User: What is the target?

Advisor: It is RegX3, an OmpR-family two-component response regulator from Flavobacterium, possibly just one domain of it.

User: Where does this 68-residue minibinder sit on it?

Target: MNTIPNLLIIENDTMTSDILSIILEREKFNLTIAKDGNEAISLVQKKPFDLILIAILIPPRSGLEVINYLSKNYPNIPIVALSNLADEEKTVEEAFQLGVSDFIAKPFNPNELLLRIKRLLKK

Starting binder: NEEEIIEKIAELKEIWKTLVKYAKKYPEAKKNGGSEEAIKKIRKKIRILLEAYLEVMEELEELIEEEN

Predicted starting complex, target first:
Amino acid sequence: MNTIPNLLIIENDTMTSDILSIILEREKFNLTIAKDGNEAISLVQKKPFDLILIAILIPPRSGLEVINYLSKNYPNIPIVALSNLADEEKTVEEAFQLGVSDFIAKPFNPNELLLRIKRLLKK
Amino acid sequence: NEEEIIEKIAELKEIWKTLVKYAKKYPEAKKNGGSEEAIKKIRKKIRILLEAYLEVMEELEELIEEEN
């Protein structure tokens, strides 16, 4: 007996958020989309989330700052970073040091995305 | 049966290959000032391919479940 997981997607690009919605809605997840870091912070203060998907590159250069805030204030919520394969190794390493639970590269393979999310949602 | 499972795996690989091709076209079209209509066509193609991928994936899961 489990409640339906609530996932927060922090992504400025509508194509990316549309892709994530198509994949994740088939699995009966409740999805909330924030287009920037300020919206994301407001949303996490208003309601509980079970997992967060966040683009590293959110305008302005705030993805790492949002990750830092979330891991500090909501340490029990797994954070999955959405990255390009061309992202700098330094940026990826910095995100892991801030407490990101996993990385998923664009373009998203649906099977891989779902397996990684489901693994993190298991307790 | 095993042959059906192998066929579905091959189908997933082909859909994925095409999906990656269109996923690469989207940021290029936006960057090069592609028309709004061309961008919408790429988005629509990605959606169709993604839904097809998910459908084949579900069919494969059912086949594996039946084999067990």

Advisor: Two binder helices cover the target's helical Met15, Ile19, Ile22 and Ile23, flanked by Asp18 and Arg26, and a neighboring stretch from Pro107 to Asn111. All structures and outcomes here are computed predictions, not assay results.

User: Do you think V20I+L54I pushes the binder's predicted affinity up or down?

Advisor: Far down. The binder's Val20 rests on target Pro107, and its Leu54 on target Ile22, Arg26 and Pro110. The variant has no reliable pose. Isoleucine may fit either spot poorly, so the starting design stays.

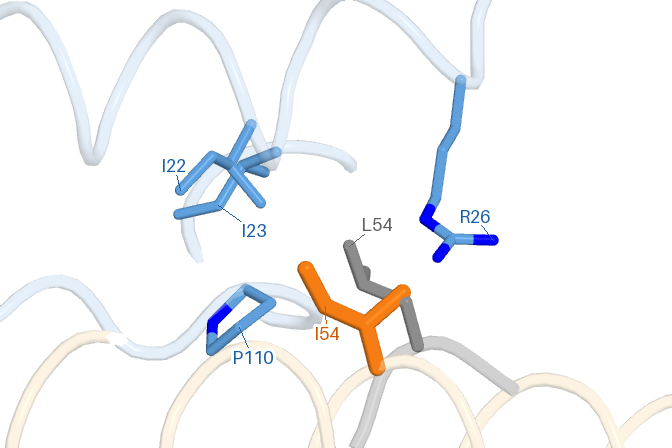
L54I beside target Ile22, Ile23, Arg26 and Pro110, with the old side chain gray, the new one orange and target residues blue. Throughout, dashed lines are the polar contacts of just the one model drawn; the text goes by what most predictions agree on, which may be fewer bonds.

User: Does W16F+M57L outperform the starting design?

Advisor: Yes, it is predicted to, and it becomes the best design so far. The binder's smaller Phe16 gives up target Pro107 but keeps Phe108, Asn109 and Pro110. Binder Leu57 retains target Asn111, which binder Tyr53 now touches too. The packing may be neater, though neither mutation can be credited alone.

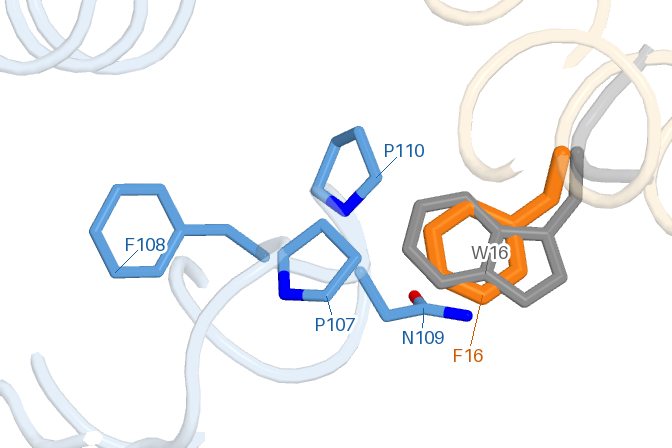
W16F with target Pro107, Phe108, Asn109 and Pro110.

User: Should I expect N1S+E55D to boost binding?

Advisor: Yes, a boost is predicted, and both mutations are kept. Binder position 1 makes no lasting contact either way. Unlike the longer glutamate, binder Asp55 forms a salt bridge with target Arg26, and binder Glu51 gains one too. That charge pairing plausibly helps.

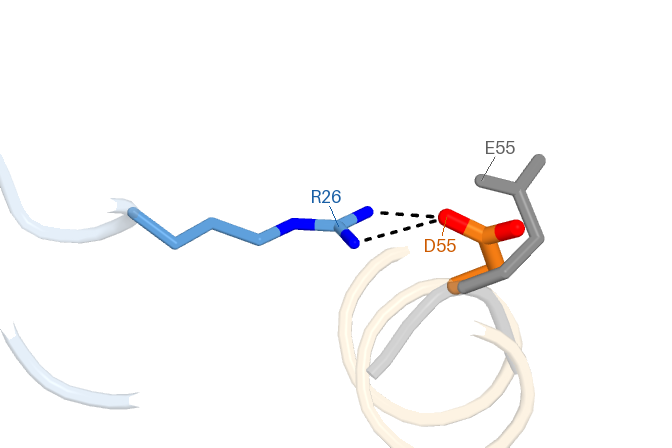
E55D with target Arg26.

User: How does E51M+L57E change affinity?

Advisor: It lowers predicted affinity sharply, so neither is kept. The binder's Met51 loses the salt bridge and only grazes target Ile22 and Arg26. Its Glu57 still meets target Asn111, but puts a charge where leucine packed, which may be costly.

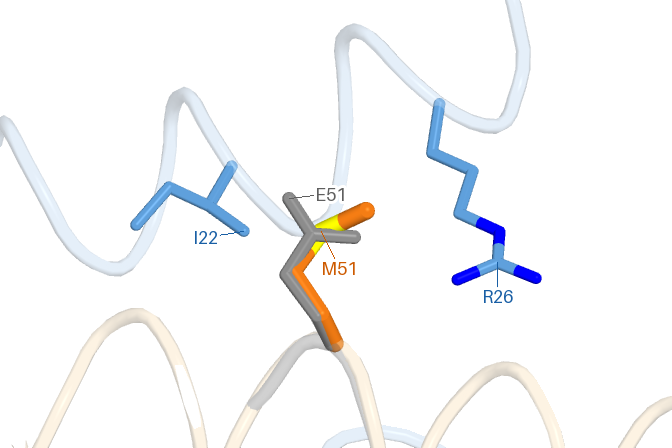
E51M with target Ile22 and Arg26.

User: In which direction does K30R+I46G push binding?

Advisor: Downward in the prediction, so both are dropped. Binder position 30 stays off the target, while Gly46 loses isoleucine's packing on target Met15 and Ile19. Glycine probably leaves a gap and loosens the helix. Binder Leu50 picks up target Pro110, but binder Glu51 loses its salt bridge.

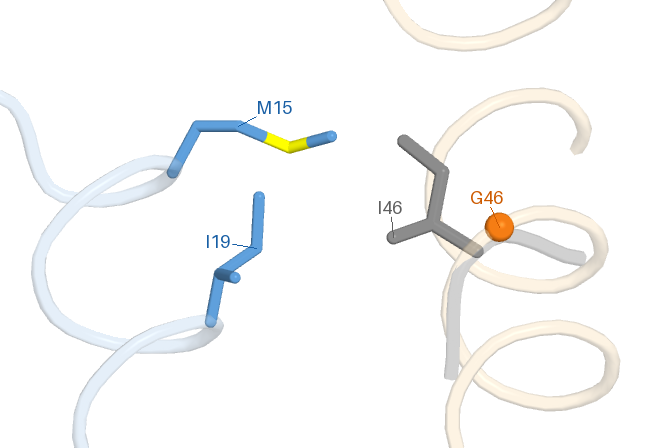
I46G with target Met15 and Ile19.

User: Is L54W+D55I beneficial, detrimental or neutral?

Advisor: Strongly detrimental, by prediction, and the best design so far stands. Its Leu54 packs against target Arg26, and its Asp55 pairs with that charge. The variant cannot be placed with confidence. Tryptophan may be too bulky, and isoleucine cannot form a salt bridge.

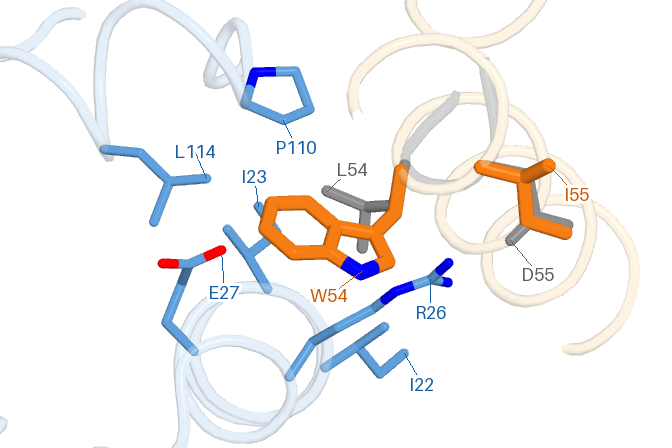
L54W+D55I laid onto the earlier design's pose, with target Ile22, Ile23, Arg26, Glu27, Pro110 and Leu114.

User: Would you say R43Q+L54I moves predicted affinity up or down?

Advisor: Steeply down, with no dependable pose, so it is discarded. The binder's Arg43 packs on target Met15 and pairs with Asp18, a charge that glutamine cannot match. L54I also appears in a second poor variant, suggesting that branching near the backbone fits badly beside target Arg26.

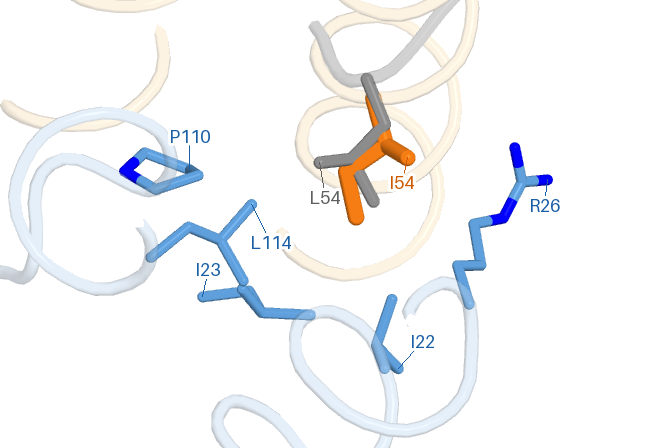
L54I with target Ile22, Ile23, Arg26, Pro110 and Leu114.

User: Does R47Q+L54F beat the best design so far?

Advisor: No, it is predicted to fall far short. The mutations replace binder Arg47, lying on target Ile22, and binder Leu54, against target Arg26. No convincing pose emerges, so I can only infer that glutamine offers less reach or that the ring crowds the interface.

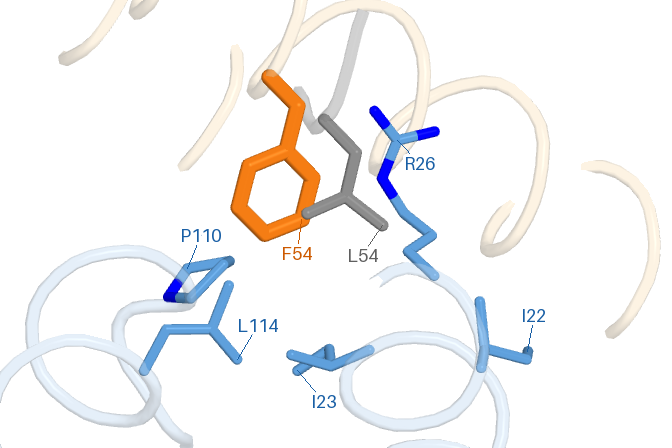
L54F with target Ile22, Ile23, Arg26, Pro110 and Leu114.

User: Is E3P+A23I likely to boost binding?

Advisor: Yes, the prediction improves, and both carry forward. Binder position 3 has no persistent target contact before or after. The binder's Ala23 only brushes target Pro107, whereas its Ile23 packs on both Pro107 and Ile19. The larger nonpolar side chain probably fills spare room.

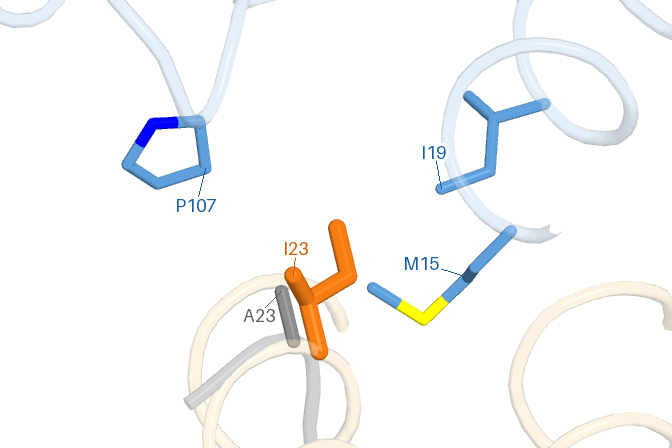
A23I with target Met15, Ile19 and Pro107.

User: What does Y53V+D55E do to affinity?

Advisor: Predicted affinity drops greatly, with no trustworthy pose, and neither is kept. The binder's Tyr53 hydrogen-bonds to target Asn109 and packs on Pro110 and Asn111, but valine lacks both ring and hydroxyl. Binder position 55 also reverts to glutamate, which originally made no salt bridge with target Arg26.

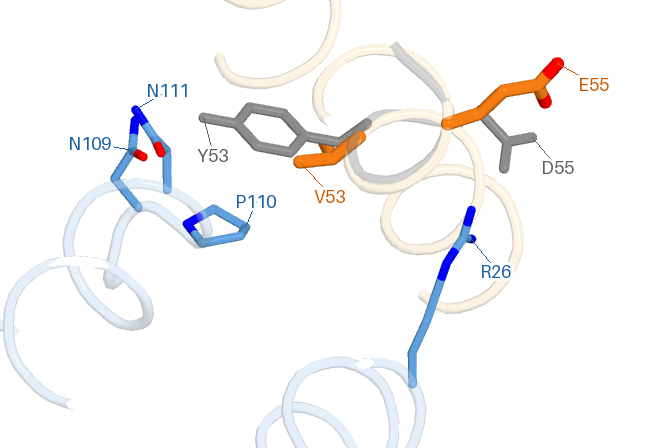
Y53V+D55E laid onto the earlier design's pose, with target Arg26, Asn109, Pro110 and Asn111.

User: Which way does R47Y+L57Y push binding?

Advisor: Far downward in the model, so both are dropped. The binder's Tyr47 keeps target Ile22, adds Met15 and hydrogen-bonds to Asp18, while its Tyr57 adds a hydrogen bond to target Asn111. However, binder Arg43 loses its salt bridge, and binder Tyr53 its packing on Asn111. The new rings may displace more useful interactions.

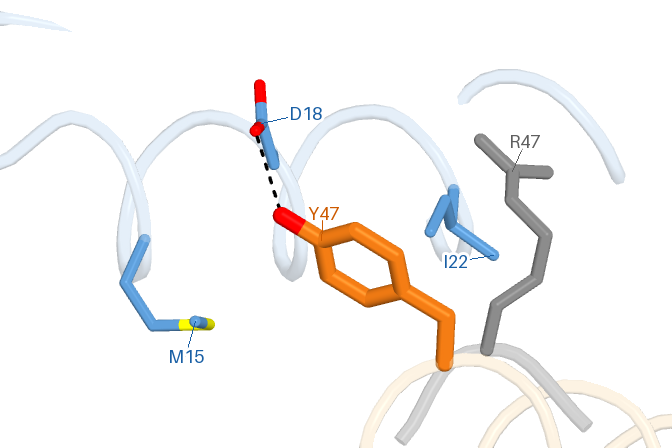
R47Y with target Met15, Asp18 and Ile22.

User: Choose one label for R47Q+L57F: beneficial, detrimental or neutral.

Advisor: Detrimental, heavily so in the prediction, and it is set aside. The binder's Gln47 still touches target Ile22, its Phe57 still touches target Asn111, and its Tyr53 gains a hydrogen bond to Asn111. These contacts don't explain the decline.

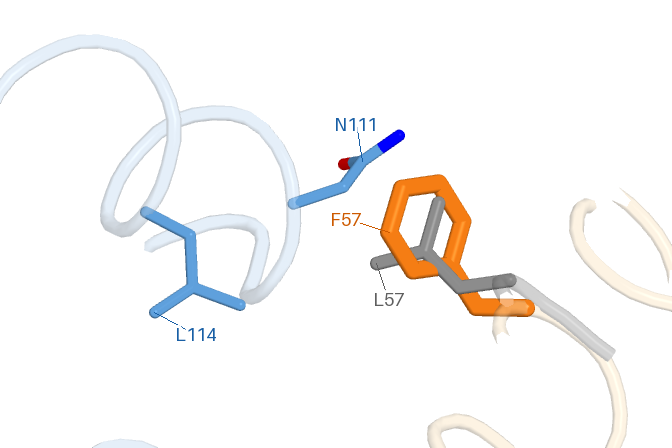
L57F with target Asn111 and Leu114.

User: In your view, does E51Q+L54V send predicted affinity up or down?

Advisor: A long way down, with no credible pose, so nothing carries forward. Binder Glu51 holds target Arg26 through a salt bridge and a backbone hydrogen bond, and binder Leu54 packs against it. Glutamine removes the charge, while valine may be too short to stand in for leucine.

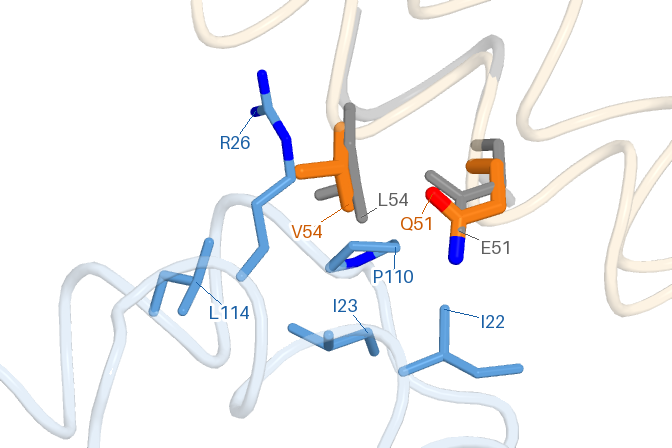
L54V+E51Q with target Ile22, Ile23, Arg26, Pro110 and Leu114.

User: Does F16L+L57I outperform the best design so far?

Advisor: No, it is predicted to do much worse, and its pose is uncertain. The binder's Phe16 lies across target Phe108, Asn109 and Pro110, perhaps needing a flat ring to do so. Isoleucine at binder position 57 also changes the shape facing target Asn111. Either could be responsible.

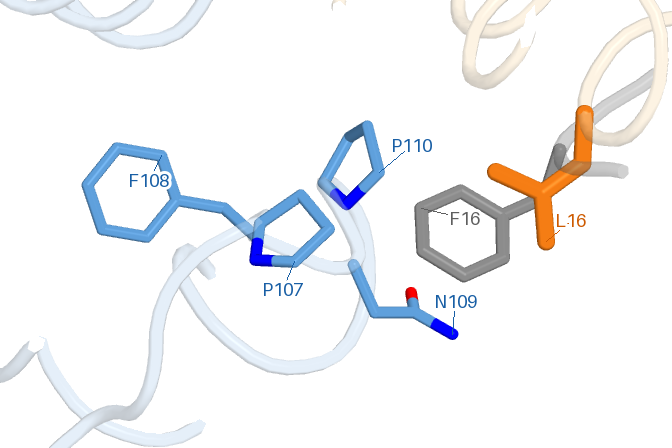
F16L with target Pro107, Phe108, Asn109 and Pro110.

User: Should I expect a boost from L50T+E51R?

Advisor: Yes, a boost is predicted, giving a new best design so far. The binder's smaller Thr50 releases target Ile19 but keeps Ile22 and Ile23. Its Arg51 trades the bonds to target Arg26 for packing on Ile22, so that salt bridge is dispensable here. Meanwhile, binder Ile23 reaches target Met15, binder Arg43 touches target Thr14, and binder Arg47 pairs with target Asp18. The interface may be settling into a better fit.

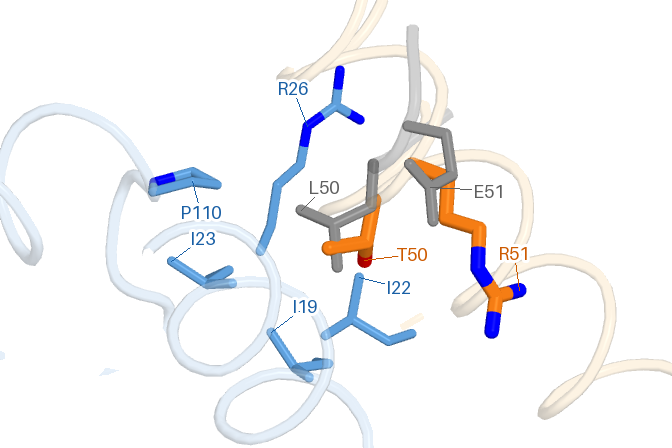
L50T+E51R with target Ile19, Ile22, Ile23, Arg26 and Pro110.

User: How does T18E+I46V affect affinity?

Advisor: Predicted affinity is about unchanged, so the best design so far stays. Binder position 18 makes no lasting contact either way, and its Val46 covers target Met15 and Ile19 as isoleucine does. A slightly smaller nonpolar side chain seems sufficient.

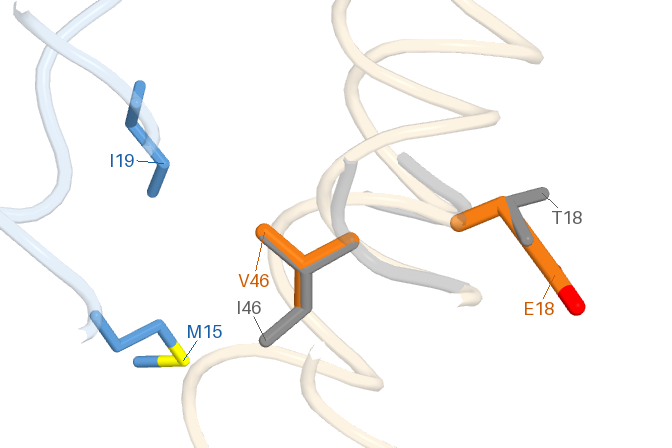
I46V+T18E with target Met15 and Ile19.

User: Which design is best overall, and what does this target want?

Advisor: The best carries N1S+E3P+W16F+A23I+L50T+E51R+E55D+M57L. It has a confidently modelled interface and is predicted to bind far better than the start.

Final binder: SEPEIIEKIAELKEIFKTLVKYIKKYPEAKKNGGSEEAIKKIRKKIRILTRAYLDVLEELEELIEEEN

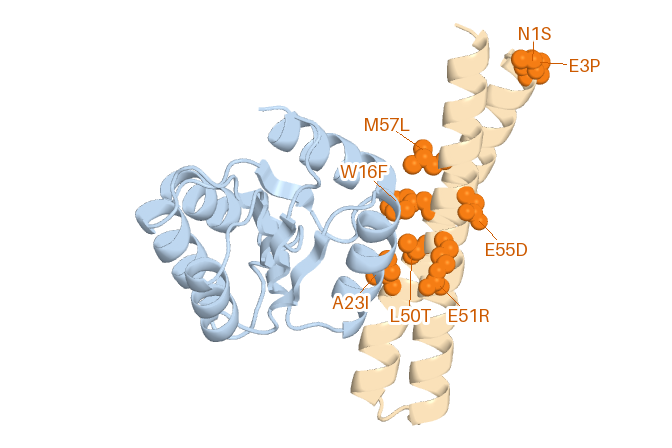
The whole final complex, with the target pale blue, the binder pale orange and side chains that differ from the start as orange spheres.

Mutations come in pairs, so individual preferences are inferences. The predictions favor nonpolar cover for target Met15 and Ile19, from binder Ile23 and isoleucine or valine at 46, with binder Thr50 and Arg51 together over target Ile22. Along the target's Pro107 to Asn111, they favor the binder's aromatic Phe16 and Tyr53, with Val20 and Leu57 alongside. Complementary charges flank the patch: binder Arg43 and Arg47 for target Asp18, and binder Asp55 and Glu58 for target Arg26.

They also favor keeping binder Leu54, since every variant replacing it loses a reliable pose. On the same evidence, avoid glycine at binder position 46, losing the arginines at 43 and 47, losing the rings at 16 and 53, and aromatic, acidic or beta-branched side chains at 57.